Tuning a minibinder against 3-oxoacyl-ACP reductase

The target is 3-oxoacyl-ACP reductase from Gammaproteobacteria, possibly just one domain of it.

Target sequence: MAVMAITGGTAGVGKATALRFAQAGYDVGIIARDGRSLEATKQELLRCGVRVHTVQADVANADAILTAAGEIENRLGAIEVWVNNAMCAVLAPFRAMTTTNLDG

Starting minibinder: DESKSLLIEFDENKGTITVKVGDEVRTYEFEYSESFFEEPEEDTTVAEYEINGLIVELYLDKNDKVVSIRFRN

Structure prediction before any mutation:
Amino acid sequence: MAVMAITGGTAGVGKATALRFAQAGYDVGIIARDGRSLEATKQELLRCGVRVHTVQADVANADAILTAAGEIENRLGAIEVWVNNAMCAVLAPFRAMTTTNLDG
Amino acid sequence: DESKSLLIEFDENKGTITVKVGDEVRTYEFEYSESFFEEPEEDTTVAEYEINGLIVELYLDKNDKVVSIRFRN
Repeated sequence: MAVMAITGGTAGVGKATALRFAQAGYDVGIIARDGRSLEATKQELLRCGVRVHTVQADVANADAILTAAGEIENRLGAIEVWVNNAMCAVLAPFRAMTTTNLDG
Repeated sequence: DESKSLLIEFDENKGTITVKVGDEVRTYEFEYSESFFEEPEEDTTVAEYEINGLIVELYLDKNDKVVSIRFRN
């Protein structure tokens, strides 16, 4: 099963994107600041029949995002798609994951 | 056929989408709506990205703004 991860996926275009990936059969990892919004969004995604892992974190903090990405990969598997809202340092985690793909 | 990842970055304040696949990076203007993830009814052009069997289609209007995005395989 393919895995996608998203920062800020509890509202707006981010939430809509996460829902579309879940409807397409992707397991979803969500990183956001607000725990109540994370839980509500998780329940919506679970109705699509996929696995969901949520991480409450400060998405403006690169170290917090790196930690969250590791949790998602431990729970769901390698992240193939990353979706980000521009309020965070997501490019650093993608650079690290892209380098890992090149090591094979 | 190589394992690659897809990055999609939405910047709602600037109204842009950036798509990165491998070393290729493209940035588009976009207009979000309730039908953003549905096939558009009007004539559009399509920017297409493929990674690991996933196809991402960005539907562009006459002003080269993304008005719809679809995910399929």

Every structure and every verdict on binding here comes from computation, not measurement.

The first variant is Lys4Arg/Phe10Ile. The binder's Lys4 only grazes target Glu80, while Phe10 rests against target Val13, Thr17 and Val83 and makes backbone hydrogen bonds with Asn84 and Ala86. Calculations indicate that the pair disfavors complex formation, so the starting design remains the running best. The variant cannot be placed reliably on the target. Isoleucine may be too short to replace the ring, though the arginine could also contribute.

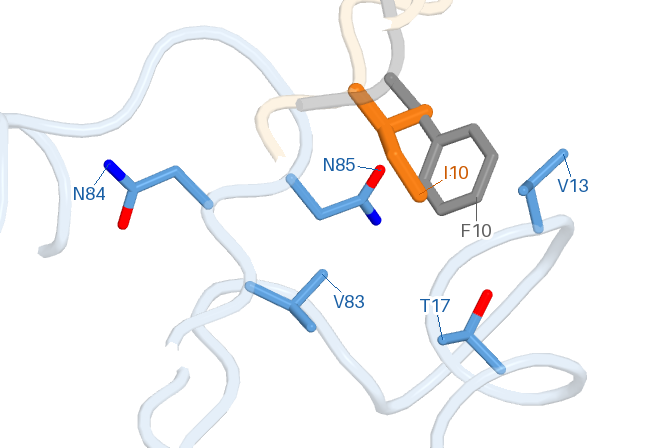
Phe10Ile near target Val13, Thr17 and Val83, with the old side chain gray, the new one orange and target residues blue. The close-ups each come from a single predicted structure, whose polar contacts are dashed; the discussion ignores those that don't recur across predictions.

Next is Lys4Glu/Glu9Met. Lys4 has its marginal contact with target Glu80, and Glu9, on the binder's first strand, hydrogen-bonds to target Asn84 and lies against Ala86. The change is predicted to hurt binding and is dropped. Met9 still touches Asn84 but loses the hydrogen bond and Ala86, although binder Ile8 gains contact with target Val83. The missing polar partner may matter, as may putting an acidic Glu4 near Glu80.

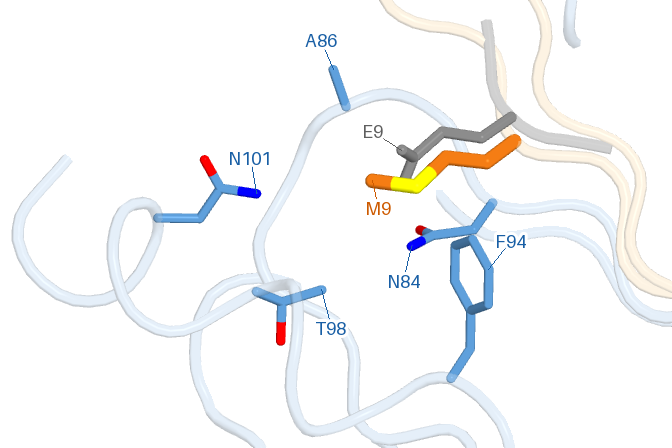
Glu9Met with target Asn84, Ala86 and Phe94.

Phe10Gly/Phe36His replaces two binder rings that meet target Val13, one on the first strand and one in a loop. Against the running best, predicted binding is far weaker, and no dependable pose emerges. Glycine removes a whole side chain and tends to loosen strands, while histidine is more polar than phenylalanine, so the hydrophobic cover over Val13 probably suffers.

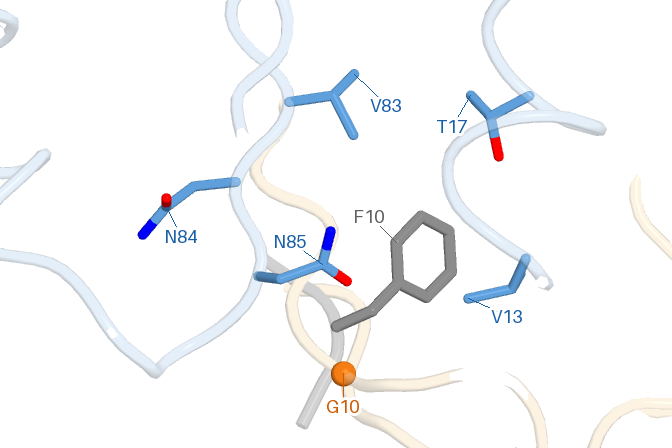
Phe10Gly, laid onto the earlier design's pose, with target Val13, Thr17 and Val83.

In Leu6Tyr/Glu38Leu, the original Leu6 pairs its backbone with target Glu80 and Trp82 and leans on Val81, while Glu38 brushes target Arg20. The calculations disfavor complex formation for this variant, so it is set aside. Tyr6 hardly reaches Glu80 or Trp82, and Leu38 has no consistent contact. The larger ring may disturb the strand pairing, and an acid near Arg20 is also gone.

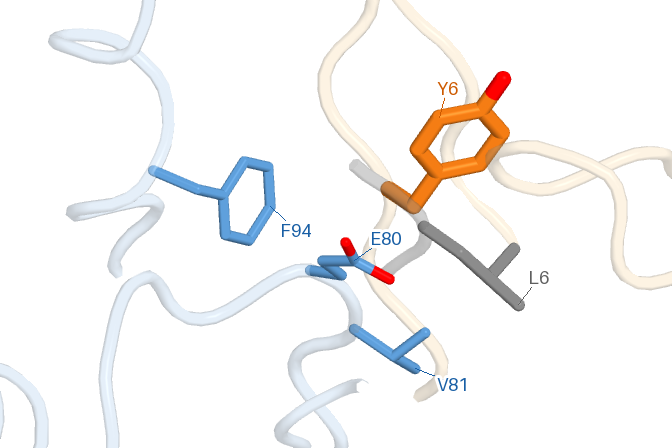
Leu6Tyr beside target Glu80, Val81 and Phe94.

Leu6Phe/Leu54Ile changes the same leucine next to target Val81, plus Leu54, which sits on the binder's fifth strand against target Phe21 and Tyr26. This is expected to hurt binding, and both leucines stay. With no trustworthy pose, the cause is unclear. Both replacements are hydrophobic, which suggests that shape matters in at least one of these spots.

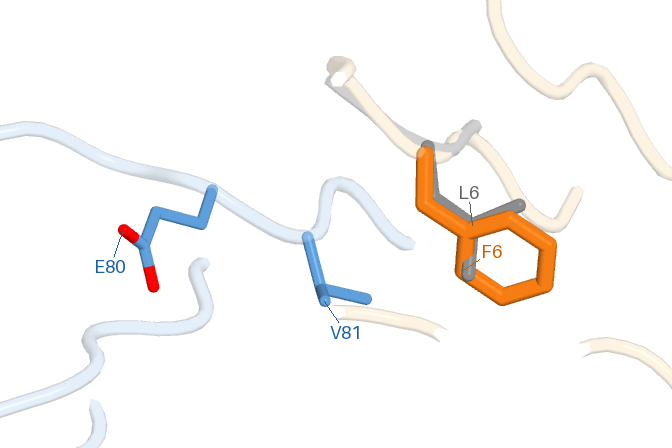
Leu6Phe beside target Glu80 and Val81.

Leu54Tyr/Phe71Trp enlarges two binder residues that touch target Phe21, with Leu54 also reaching Tyr26 and Phe71 reaching Arg20. Compared with the running best, it is modelled as weaker. Tyr54 hydrogen-bonds to the backbone of target Ala24 and keeps Tyr26 but leaves Phe21, while Trp71 adds Ala24 to its contacts. The additions apparently do not make up for a poorer fit around Phe21.

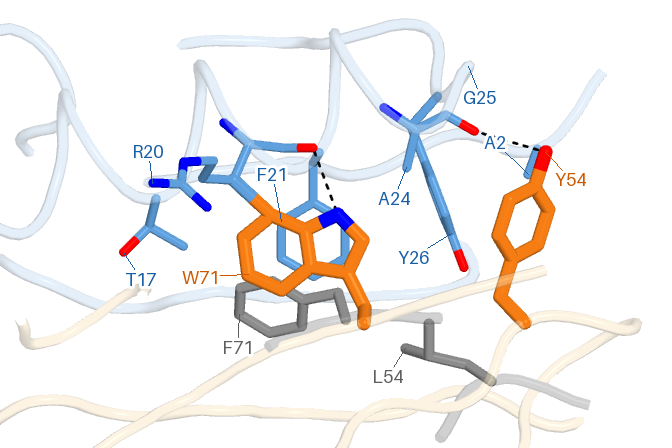
Leu54Tyr and Phe71Trp among target Arg20, Phe21, Ala24 and Tyr26.

Asp1Ser/Ser33Asp alters two binder loop residues, neither in regular contact with the target. Calculations indicate that it favors complex formation, and it becomes the running best. The new residues do not engage the target either, but binder Tyr32 now lies against target Gly12. Asp33 might settle that loop, though the contacts do not really explain the gain.

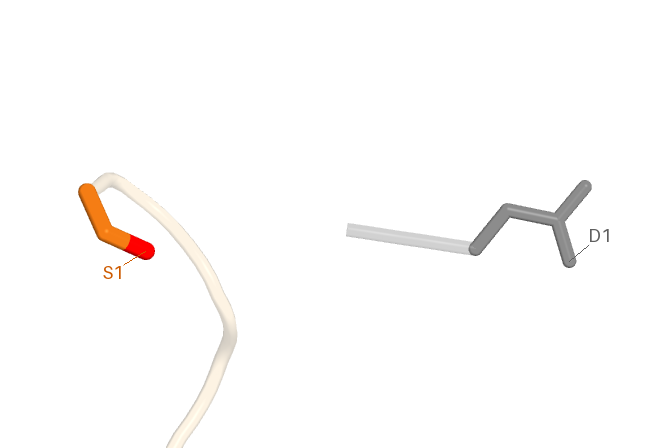
Asp1Ser, with the old binder laid onto the new pose and no target residue close enough to draw.

Then comes Glu9Asp/Asn13Asp. In the running best, Glu9 hydrogen-bonds to target Asn84 and touches Ala86 and Leu91, and Asn13 skims target Met87. The change is predicted to be about neutral for binding and is not adopted. Asp9 retains only its packing on Asn84, Asp13 makes no lasting contact, and binder Asp11 loses target Ala86. Those contacts seem to contribute little.

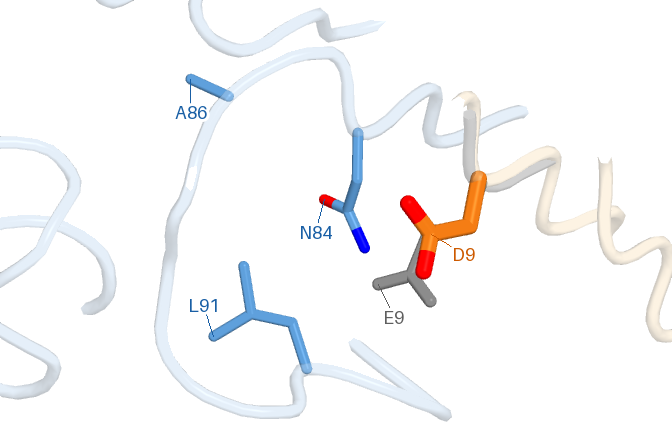
Glu9Asp with target Asn84, Ala86 and Leu91.

Glu9His/Phe10Leu/Asp11Ala/Phe37Leu rewrites the binder stretch running along target Asn84 and Ala86, including the ring on Val13, Thr17 and Val83. It also replaces Phe37, which covers Val13, Ala16, Thr17 and Arg20 on the target's helix. Relative to the running best, computed binding is much weaker, with no credible pose. Shrinking both rings on that helix is a plausible cause, but the four edits cannot be separated.

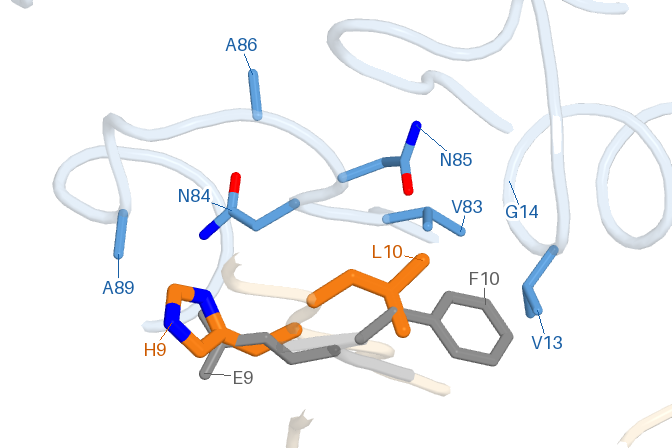
Glu9His and Phe10Leu near target Val13, Val83, Asn84 and Ala86.

Leu6Gln/Lys20Asn makes the leucine on target Val81 polar and changes a second-strand lysine that just reaches target Pro93. In the calculations, complex formation is strongly disfavored, and the variant is discarded. The binder shifts: Gln6 keeps its backbone bond to Trp82 but loses Glu80 and Val81, and Asn20 sits clear of the target. Binder Ile51 gains a backbone hydrogen bond to target Tyr26, while Phe37 leaves target Thr17. An amide is probably a poor partner for the nonpolar Val81.

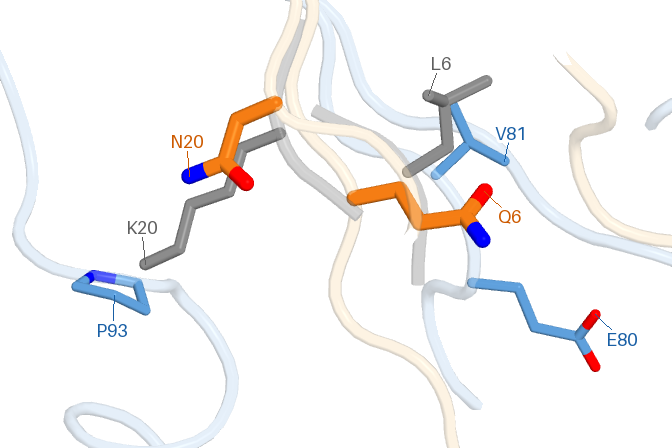
Leu6Gln and Lys20Asn with target Glu80, Val81 and Pro93.

Val56Ile/Asn73Gln adds one carbon to each of two binder side chains. Val56, on the fifth strand, has no stable target contact, and the C-terminal Asn73 only just meets target Ala24. The change is predicted to help binding and is carried forward. Ile56 reaches target Phe21, Gln73 lies against Ala24 and hydrogen-bonds to its backbone, and binder Leu54 now touches Ala24 too. The extra length seems to close small gaps while preserving each residue's chemistry.

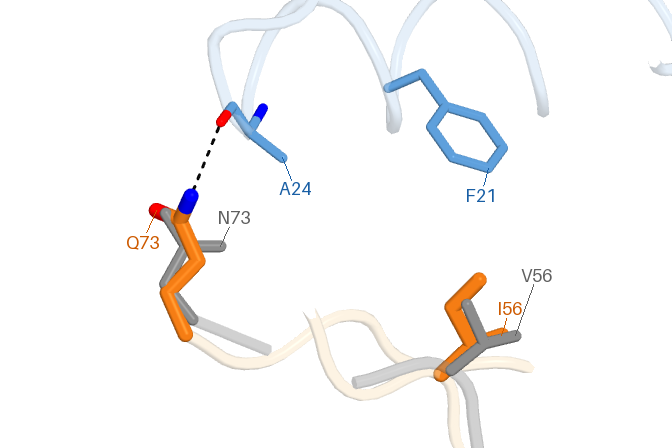
Val56Ile and Asn73Gln with target Phe21 and Ala24.

Glu9Asp/Asp11Arg/Phe36Ile/Ile51Ala spans much of the interface. The binder's Glu9 and Asp11 lie along target Asn84 and Ala86, Phe36 touches Val13, and Ile51 touches Val81. Set against the running best, it is predicted to be far weaker and yields no reliable pose. Glu9Asp was tolerated earlier, so suspicion falls more on the charge reversal and the two reduced hydrophobic side chains.

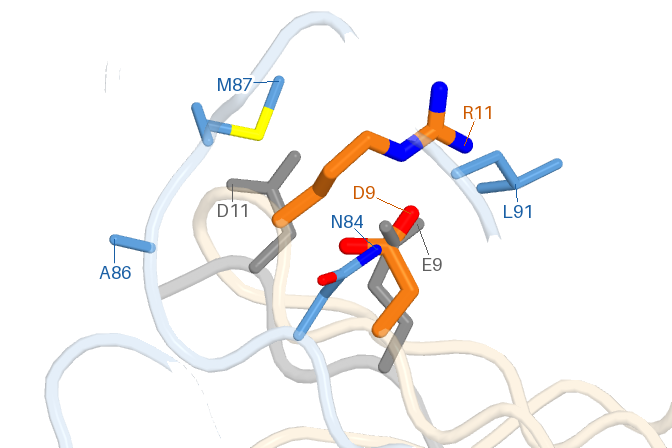
Glu9Asp and Asp11Arg near target Asn84, Ala86, Met87 and Leu91.

Leu6Phe/Ile56Tyr puts rings in place of the binder's contacts with target Val81 and Phe21, respectively. Calculations indicate that this disfavors complex formation, so it is not kept. Phe6 holds Val81 and the backbone bond to Trp82 but loses the one to Glu80, and Tyr56 fails to engage Phe21. Binder Asn52 also loses its hydrogen bond to Glu80, and Leu54 and Gln73 lose their packing and hydrogen bond, respectively, at Ala24. Despite some new contacts elsewhere, the added bulk appears to pry this end of the interface loose.

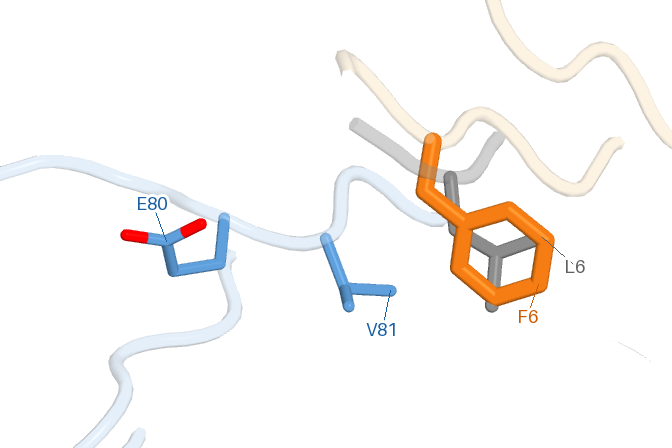
Leu6Phe next to target Glu80 and Val81.

Glu9Asp/Asn13Asp/Val21Leu/Glu29Pro revisits an earlier pair with two additions. Glu9 hydrogen-bonds to target Asn84 and touches Ala86, while the other three binder residues have no persistent target contact. The change is expected to help binding, giving a new running best. Asp9 keeps the hydrogen bond and trades Ala86 for target Leu91, and Asp13 rests on target Met87. Leu21 and Pro29 stay off the target. Since the aspartates were about neutral before, the gain might come from effects on the binder's own fold or from the changed background.

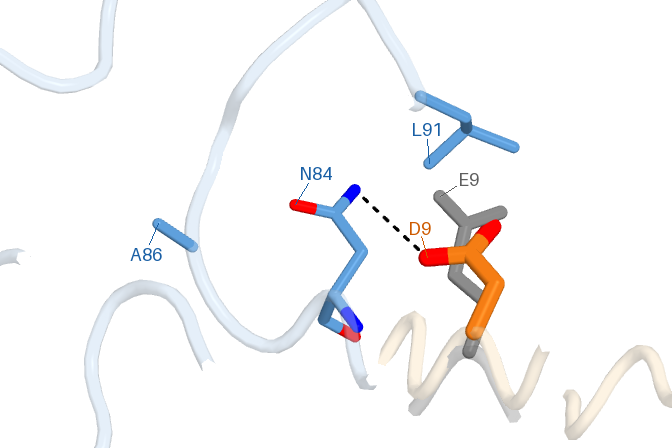
Glu9Asp alongside target Asn84, Ala86 and Leu91.

Tyr32Ile/Ile56Ala trims the binder's loop tyrosine on target Gly12 and Val13 and its isoleucine on target Phe21. Versus the running best, modelled binding is far weaker. Ile32 keeps only Val13, and Ala56 no longer reaches the target. Binder Phe71 gains target Thr17, but Phe36, Ile51 and Leu54 lose target Val13, Val81 and Ala24, respectively. Removing bulk at both ends of the helix seems to unseat neighboring residues as well.

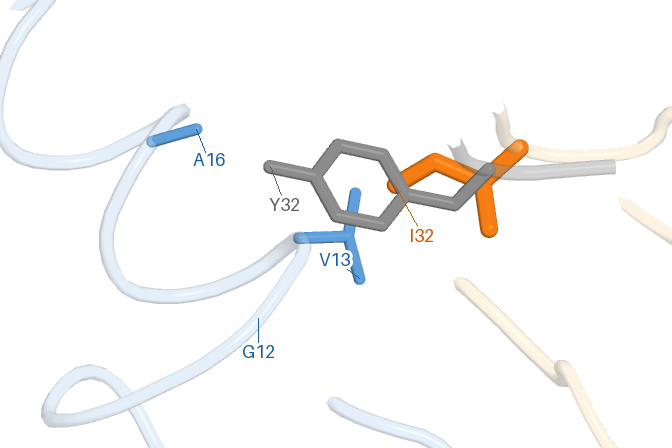
Tyr32Ile with target Gly12, Val13 and Ala16.

In Leu6Phe/Lys20Ile, Leu6 starts with its usual contacts to target Glu80, Val81 and Trp82, and Lys20 has no firm contact. The calculations disfavor complex formation, and the running best stands. Phe6 preserves the leucine's contacts and Ile20 adds none, so the contacts do not account for the result. Still, Leu6Phe has now fared worse with three different companion edits, which points toward a preference for leucine.

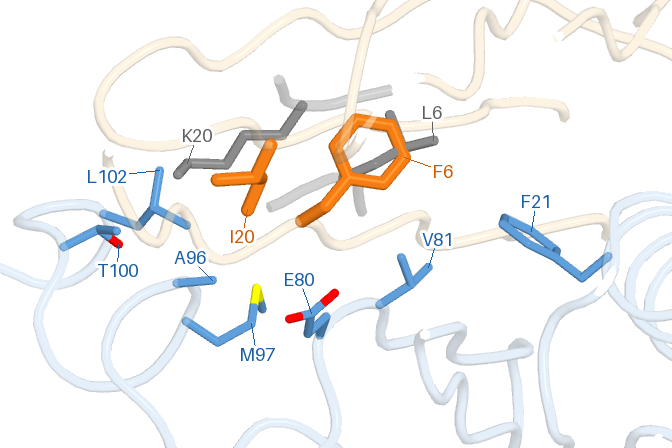
Leu6Phe and Lys20Ile with target residues including Phe21, Glu80, Val81 and Met97.

Leu7Ala/Phe37Asp replaces a first-strand leucine lying against target Trp82, Leu91 and Phe94, and the loop ring spread across target Val13, Ala16, Thr17 and Arg20. This change is predicted to hurt binding and is left behind. Ala7 scarcely meets Trp82, and Asp37 forms a salt bridge with Arg20 in place of the ring's packing. The binder moves, bringing its Phe30 onto Val13 and taking its Tyr32 off target Gly12. An exposed charge pair is probably poor compensation for broad hydrophobic cover.

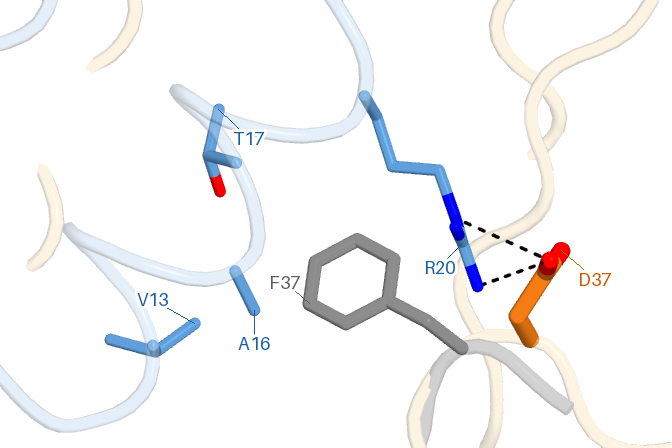
Phe37Asp facing target Val13, Ala16, Thr17 and Arg20.

Leu7Lys/Phe10Tyr changes that same leucine on target Trp82, Leu91 and Phe94, along with the ring on target Val13, Thr17 and Val83. Against the running best, predicted binding is stronger, and both edits are kept. Tyr10 retains the packing and the backbone bond to Asn84 and adds a hydrogen bond to Thr17. Lys7 only brushes Trp82 and Val90, binder Tyr32 gains target Ala16, and Asp9 loses its packing on Asn84. The new hydroxyl is the likeliest benefit, though it is not tested alone. Leu7's packing looks dispensable, which makes Phe37Asp the likelier problem in the previous variant.

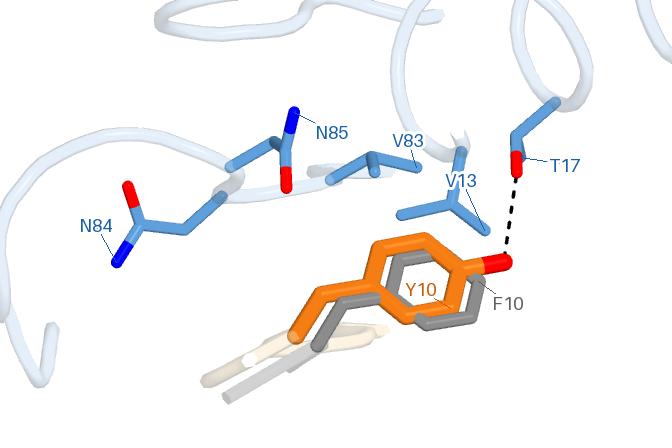
Phe10Tyr with target Val13, Thr17, Val83 and Asn84.

That variant is the overall best, with a confidently modelled interface and far better predicted binding than the start. It carries Asp1Ser/Leu7Lys/Glu9Asp/Phe10Tyr/Asn13Asp/Val21Leu/Glu29Pro/Ser33Asp/Val56Ile/Asn73Gln.

Final sequence: SESKSLKIDYDEDKGTITVKLGDEVRTYPFEYDESFFEEPEEDTTVAEYEINGLIIELYLDKNDKVVSIRFRQ

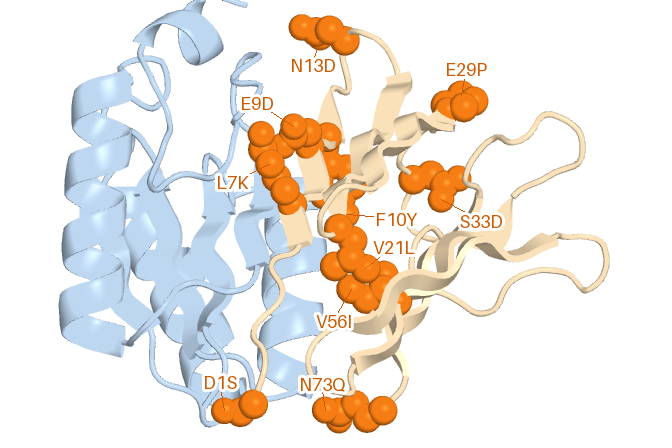
The whole final complex, with the target pale blue, the binder pale orange and side chains that differ from the start as orange spheres.

For this target, the predictions favor a binder that pairs a strand with the target's Glu80 to Asn84 stretch and covers the adjacent helix with hydrophobic side chains. Binder positions 6, 8 and 10 supply the backbone hydrogen bonds. Leucine suits position 6, joining Ile51 on target Val81, and Ile8 fits against target Phe21 and Val83. Position 10 does best with a ring, particularly a tyrosine that can hydrogen-bond to target Thr17, while position 9 accepts either acid.

On the helix, the predictions favor aromatic residues at binder positions 32, 36 and 37 around target Val13. Around target Phe21 they favor Leu54, Ile56 and Phe71, with Gln73 reaching the backbone of target Ala24. Since edits always came in groups, these preferences are inferences. The things to avoid are shrinking the rings near Val13, putting a ring or a polar side chain at position 6, crowding Phe21 with larger aromatics or trimming position 56, and trading Phe37's packing for a salt bridge.